# Side-chain swaps in a nanobody designed against a DUF4287 domain-containing protein

The target is a DUF4287 domain-containing protein: MPIRPCSGTVAGRSTRATRPEAPMSPVFSEETHRNLLARIPQCTGREISDWLRAVDDGPSLTRFEEKVSWLRGEHDLSHGYAKAIIHEHDLRRAARKLL

The starting binder is a nanobody, numbered sequentially rather than by an antibody scheme: EVQLVESGGGLVQAGGSLRLFCAASGFTISDYLVAWLRQAPGKRREWVADINIIGSAQYADSVKDRFTISRDNAKNTVSLQMNSLKPEDTAIYFCARIGIFYDDDDEPNPILSVYWGQGTQVTVSS

Backbone model:
Amino acid sequence: MPIRPCSGTVAGRSTRATRPEAPMSPVFSEETHRNLLARIPQCTGREISDWLRAVDDGPSLTRFEEKVSWLRGEHDLSHGYAKAIIHEHDLRRAARKLL
Amino acid sequence: EVQLVESGGGLVQAGGSLRLFCAASGFTISDYLVAWLRQAPGKRREWVADINIIGSAQYADSVKDRFTISRDNAKNTVSLQMNSLKPEDTAIYFCARIGIFYDDDDEPNPILSVYWGQGTQVTVSS
Repeated sequence: MPIRPCSGTVAGRSTRATRPEAPMSPVFSEETHRNLLARIPQCTGREISDWLRAVDDGPSLTRFEEKVSWLRGEHDLSHGYAKAIIHEHDLRRAARKLL
Repeated sequence: EVQLVESGGGLVQAGGSLRLFCAASGFTISDYLVAWLRQAPGKRREWVADINIIGSAQYADSVKDRFTISRDNAKNTVSLQMNSLKPEDTAIYFCARIGIFYDDDDEPNPILSVYWGQGTQVTVSS
């Protein structure tokens, strides 16, 4: 089934669907993360920097799934785009604060 | 083996320019968030700039408009162009690969994975 340009569905069956990732797995493959981030401006109407700011201005949640659920509840985002935004936010915070 | 090697440091007069390079081996540099950090004598390490998986860059306020981070995927390198250098920019500059993994299927606590180079010295004389 063809994947629509803005679905936000995690489409990489060959990259995800097989073996369970052991503990310490990434949220999704590098290719999937790249593709979702690249689509954000056109498919969500806001640049990634605006989304990261929205997360910064939001509640102080620590658990990944809570942050994803919060972002989806505040905005009409697919699960895939919300996960990509929160993952990117986690990466950028790590670069700024833990280093 | 994952390795990062910084180069391009040196001694330069205030107002001058330098270009630093971060060469990656053992991984594809464009698949990760890569950051430049610096540590001046007697100070804590500070974040300078980063570039993400789609090439989007961010900068510390102290270097914004003077420094430019870029990536050359064919050479598997990240570079930092430093213009209008000030004595305050004197530091050892490091590049770092930053990754996050999440603990098992249902745990959201991120596990930080960081690799560093040995650093390259930049000295800006007044």

All structures and binding effects described here, however plausible, are computed predictions and have not been measured.

1. The first round makes the swap L33F in CDR1, and predicted affinity rises. Both leucine and phenylalanine lie against target L91 and R92, so the larger ring probably covers the same stretch of helix more fully. Elsewhere, binder R45 meets target L99, while binder Y102 loses a backbone hydrogen bond to target S25. The F33 design becomes the template, the running best on which later swaps are made and judged.

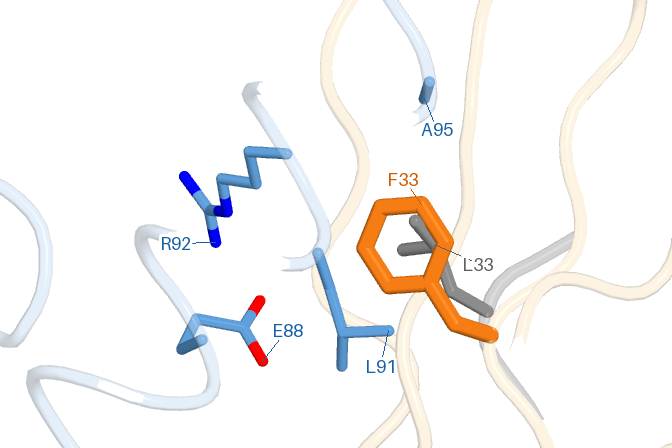
L33F beside target E88, L91, R92 and A95, with the old side chain in gray, the new one in orange and target residues in blue. These views use one predicted model apiece and draw its polar contacts as dashes; a bond that most other predictions lack is treated as absent in the text.

2. E107D, in CDR3, leaves predicted affinity about level. The glutamate only grazes target R63, and the shorter aspartate keeps no consistent contact with the target. There appears to be little interaction to lose, and the template retains E107.

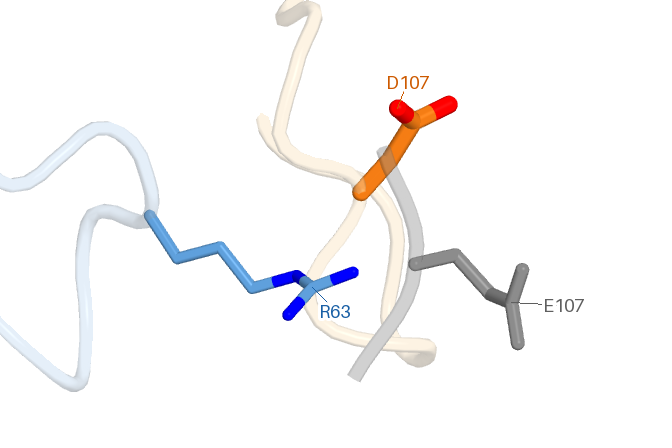
E107D near target R63.

3. The CDR3 swap L112D brings a predicted loss. Leucine rests against target A94, whereas aspartate finds no lasting partner, plausibly because a carboxylate gains little beside a methyl group. Binder F33, I98 and I100 pick up contacts with target E88, A94 and H87, respectively, while binder F101 loses target P26. L112 stays.

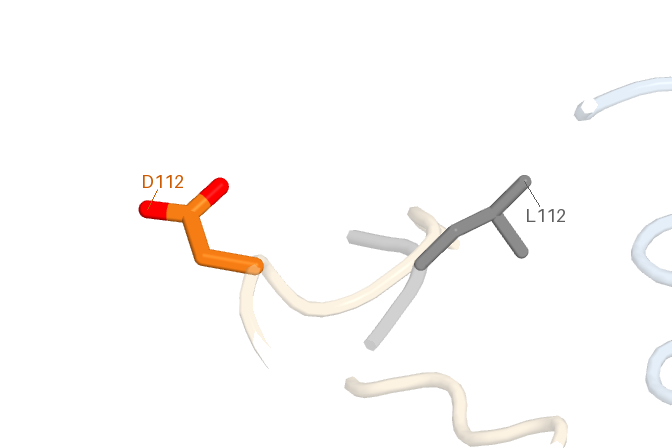
L112D, with the old binder overlaid on the new pose and no target residue near enough to draw.

4. With F101S in CDR3, the predicted effect is neutral. Phenylalanine touches M24 and P26 in a target loop, and serine keeps only the contact with M24. The ring therefore seems dispensable in this template, but removing it offers no advantage, and F101 is kept.

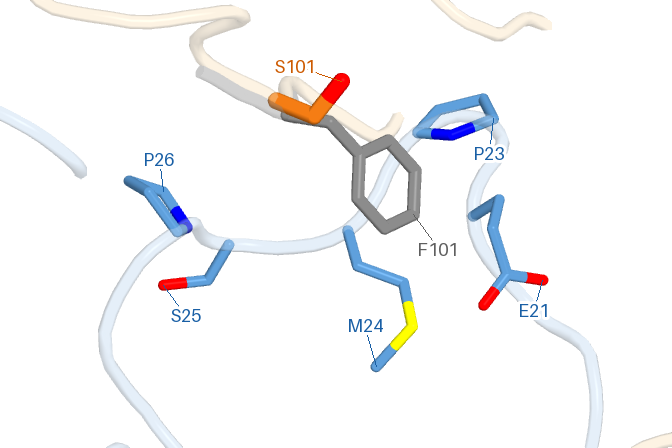
F101S alongside target E21, P23, M24, S25 and P26.

5. Predicted affinity falls with I53V in CDR2. Isoleucine spans E30, H33 and R34 on a target helix, while valine reaches only R34. Both side chains are branched and nonpolar, which suggests that the extra carbon of isoleucine supplies useful reach. The template keeps I53.

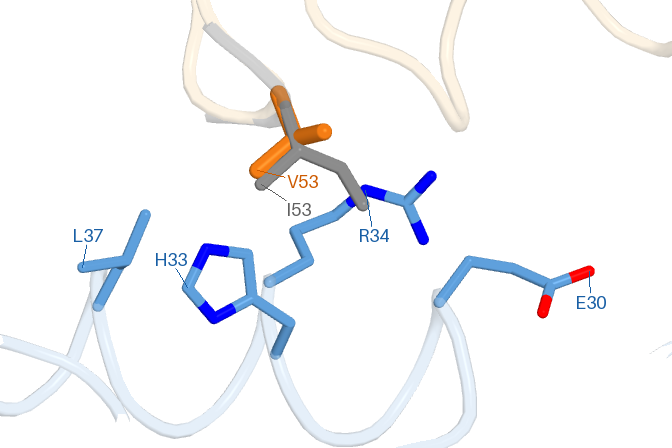
I53V with target E30, H33, R34 and L37.

6. Q58R, also in CDR2, makes little difference to predicted binding. Arginine preserves the glutamine's contact with target R92 and adds a hydrogen bond to that residue's backbone. It also brings a positive charge close to target R92 and R96, so repulsion may cancel the benefit of the bond. The swap is not adopted.

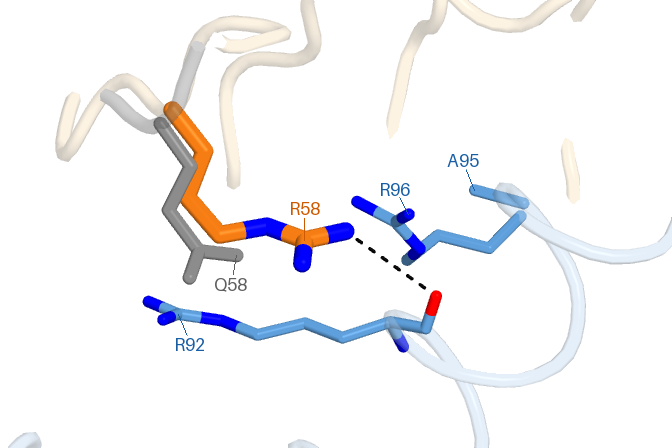
Q58R near target R92, A95 and R96.

7. I98W in CDR3 produces a large predicted loss. Tryptophan retains the contacts with target A95 and L98 and even donates a hydrogen bond to the backbone of target L91. Binder I100 gains target H87, but binder I53 and I111 lose target E30 and M24, respectively. These scattered changes suggest that the bulky indole disturbs the seating of the nanobody, and I98 is retained.

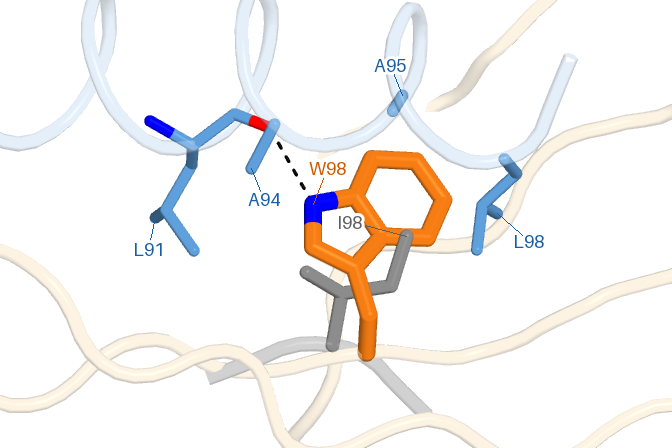
I98W among target L91, A94, A95 and L98.

8. Returning to CDR1, F33M has a strongly negative predicted effect. Methionine touches target L91 and R92 just as phenylalanine does, and binder Y102 gains contact and a hydrogen bond with target H87, so the contacts do not explain the result. A rigid ring may simply fit this surface better than either methionine or the original leucine. F33 remains.

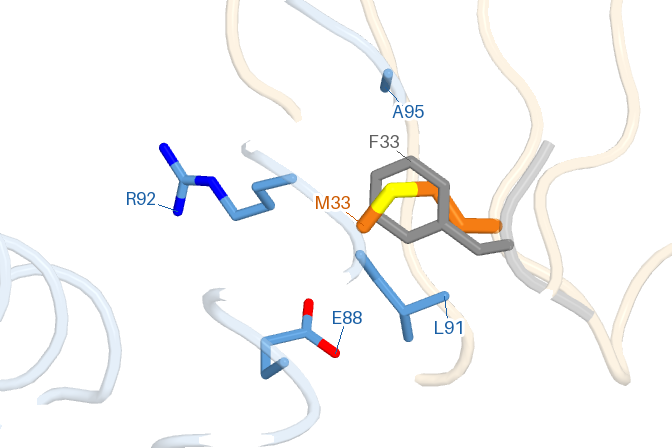
F33M beside target E88, L91, R92 and A95.

9. Predicted affinity falls sharply with I98E. Isoleucine sits against target A95 and L98, but the glutamate variant cannot be placed reliably on the target, so its contacts are unknown. The cost of burying a charge among nonpolar side chains is a likely cause. The template is unchanged.

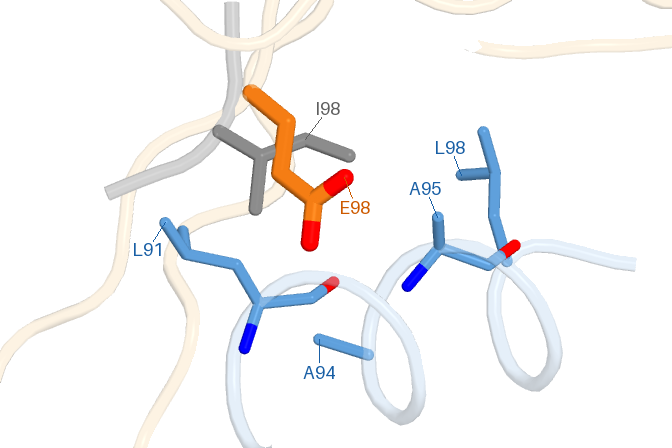
I98E with target L91, A94, A95 and L98.

10. The CDR2 swap I54Y gives a large predicted loss. Isoleucine lies across target R34, L37 and A38, whereas tyrosine holds the latter two and loses R34. Its long, flat side chain may follow this helical surface less closely than a compact branched one, and I54 is kept.

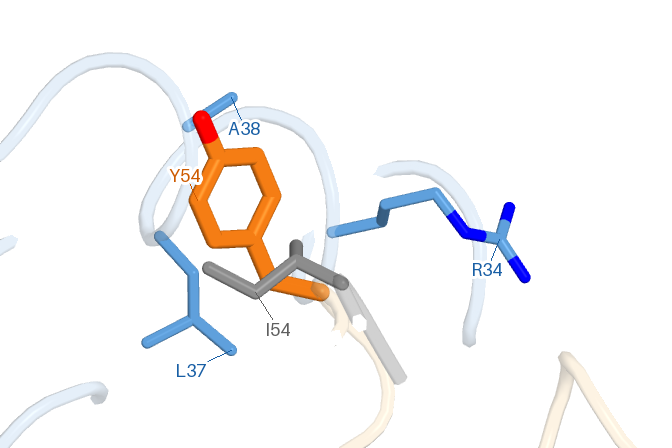
I54Y against target R34, L37 and A38.

11. D104Q in CDR3 leaves predicted affinity essentially unchanged. Neither side chain engages the target consistently, which may explain why removing the charge matters so little. A salt bridge appears elsewhere, between binder D50 and target R96, without an overall benefit. The template retains D104.

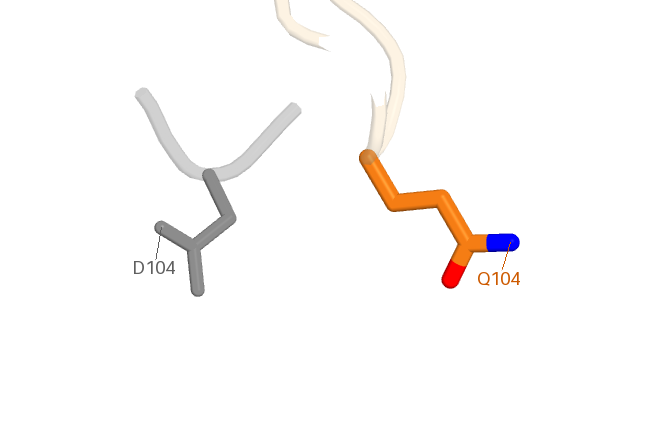
D104Q, with the old binder superimposed on the new pose and no target residue within drawing range.

12. I100L in CDR3 yields a large predicted gain. Isoleucine contacts target D90 and L91; leucine contacts H87 and L91, and its backbone forms a hydrogen bond with that of target V27. Moving the side-chain branch one carbon outward may free the main chain to pair with the target loop. Binder D50 also forms a salt bridge with target R96, and binder I98 trades target L98 for L91 and L99, while binder L37 and R45 lose target L98 and L99, respectively. Since the same bridge brings no gain in round 11, it is unlikely to be the sole cause. The design carrying F33 and L100 becomes the template.

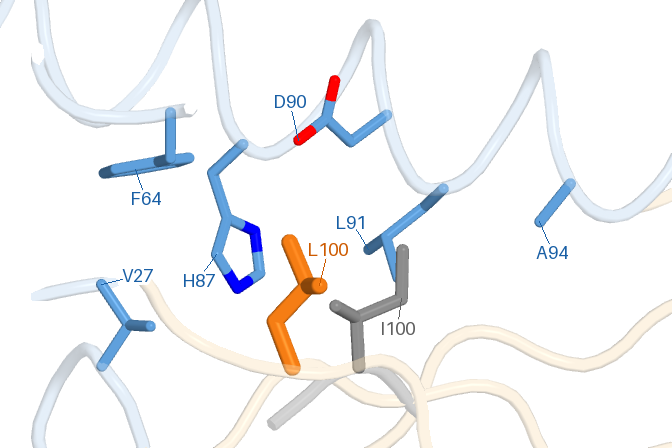
I100L among target V27, F64, H87, D90, L91 and A94.

13. The predicted effect of N109D, in CDR3, is neutral. Asparagine already touches target R63 and hydrogen-bonds to the backbone of target F64 and E65. Aspartate keeps these interactions, adding a salt bridge with R63 and packing against F64, while binder R45 regains target L99. The cost of stripping water from the charged group may offset these additions. N109 stays.

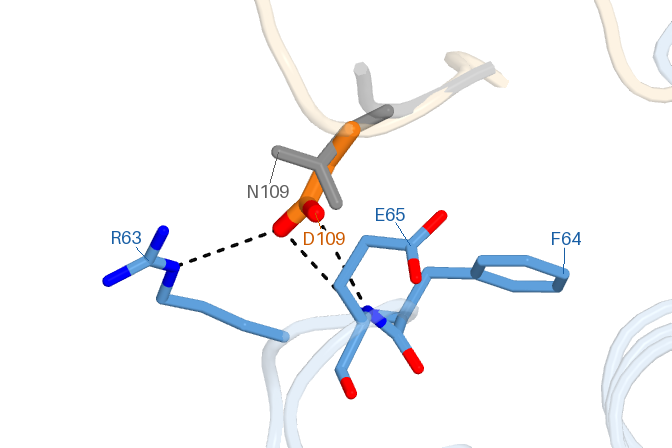
N109D beside target R63, F64 and E65.

14. I53Y sends predicted affinity steeply down. The isoleucine contacts with target E30, H33 and R34 give way to a complex whose arrangement is uncertain. Taken with round 5, this suggests a site with a narrow size preference, where valine is too short and tyrosine too bulky. The swap is discarded.

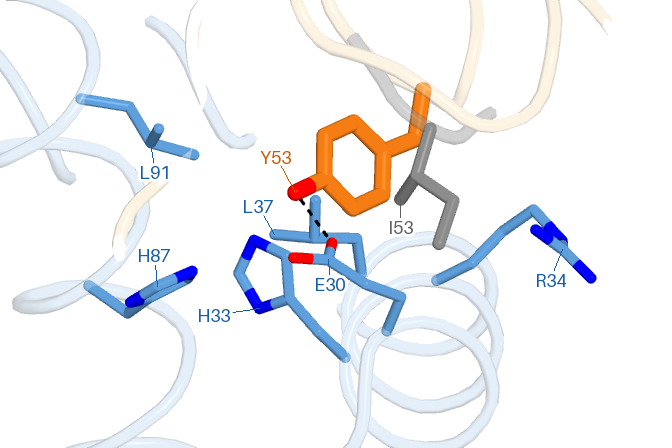
I53Y with target E30, H33, R34, L37, H87 and L91.

15. A large predicted loss follows F101R. Phenylalanine lies along target M24, S25 and P26, which arginine only brushes. Binder L100 loses its backbone bond to target V27, binder D50 its bridge to target R96, and binder I98 its contact with target L99, although binder L37 and W116 gain target L98. Serine is tolerated here in the earlier template, so the charge or length of arginine may matter more than the missing ring. F101 is retained.

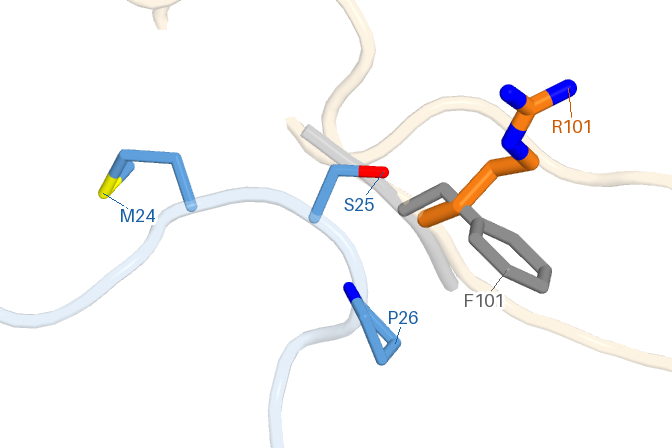
F101R alongside target M24, S25 and P26.

16. L112M brings neither a predicted gain nor a loss. Methionine preserves the leucine's contact with target A94 and extends to target D90. Set against the aspartate of round 3, this suggests that nonpolar character matters more here than exact shape. The template keeps L112.

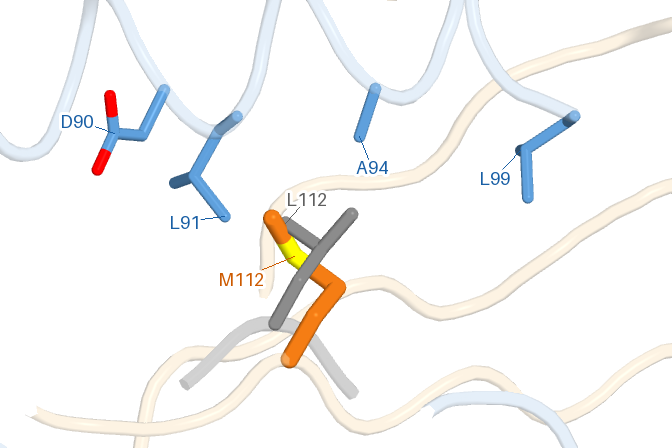
L112M near target D90, L91, A94 and L99.

17. For N52G in CDR2, the predicted effect is strongly negative. Asparagine rests against target E88 and hydrogen-bonds to it, while the glycine variant has no dependable modelled placement. Glycine removes the bonding side chain and may also loosen the loop that presents binder I53 and I54. N52 remains.

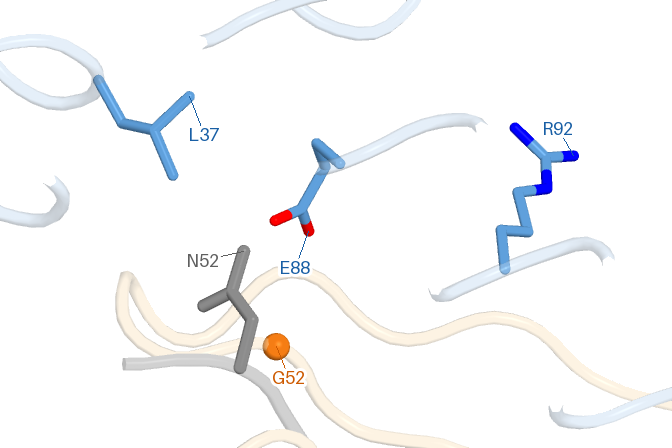
N52G with target L37, E88 and R92.

18. With I98M, predicted affinity falls markedly. Isoleucine touches target L91, A95 and L99, whereas methionine touches A94 and A95, and binder V114 also loses target L99. Since tryptophan and glutamate fare poorly too, this site seems to prefer a compact, branched hydrophobic side chain. I98 is kept.

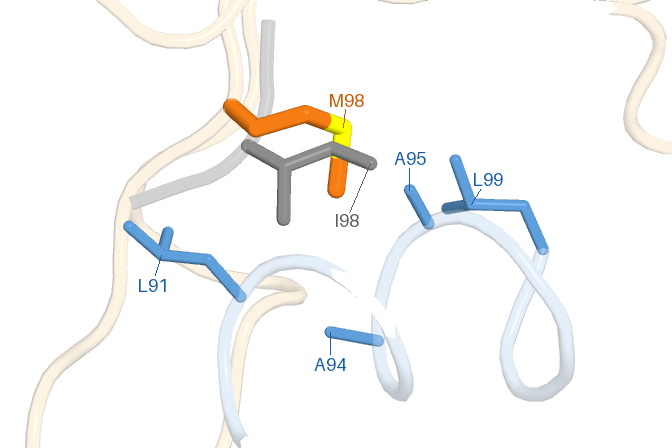
I98M among target L91, A94, A95 and L99.

The best design overall is the template from round 12, which carries L33F and I100L. It shows a large predicted gain over the starting nanobody, and its interface is modelled with confidence.

Its sequence is: EVQLVESGGGLVQAGGSLRLFCAASGFTISDYFVAWLRQAPGKRREWVADINIIGSAQYADSVKDRFTISRDNAKNTVSLQMNSLKPEDTAIYFCARIGLFYDDDDEPNPILSVYWGQGTQVTVSS

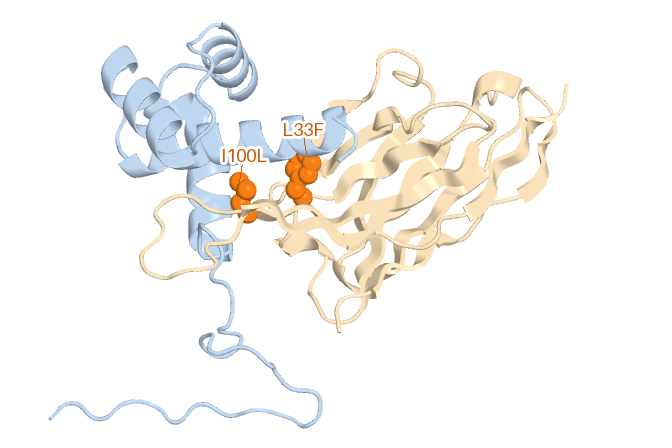
The whole final complex, with the target in pale blue, the binder in pale orange and the side chains that differ from the start as orange spheres.

The predictions favor a binder that covers the target surface from H87 to L99 with closely fitted nonpolar side chains. Among the residues tried, this means phenylalanine at binder position 33, against target L91 and R92; isoleucine at 98, against target L91, A95 and L99; and leucine at 100, against target H87 and L91. Binder position 112, beside target A94, accepts either leucine or methionine. Alongside this packing, the backbones of binder L100 and Y102 pair with those of target V27 and S25 in the final model.

In CDR2, the predictions favor asparagine at 52, hydrogen-bonded to target E88, and isoleucines at 53 and 54, against the target helix bearing E30, H33, R34 and L37. Binder positions 58, 104, 107 and 109 tolerate the single alternative tried at each, although the added polar bonds at 58 and 109 bring no predicted gain.

The changes to avoid, on these predictions, are an acidic residue at binder position 98 or 112, arginine at 101, and a large aromatic at 53, 54 or 98. Trimming the side chain at 52 or 53 is also disfavored, as is flexible methionine at 33 or 98, where this target appears to want a particular shape as well as hydrophobicity.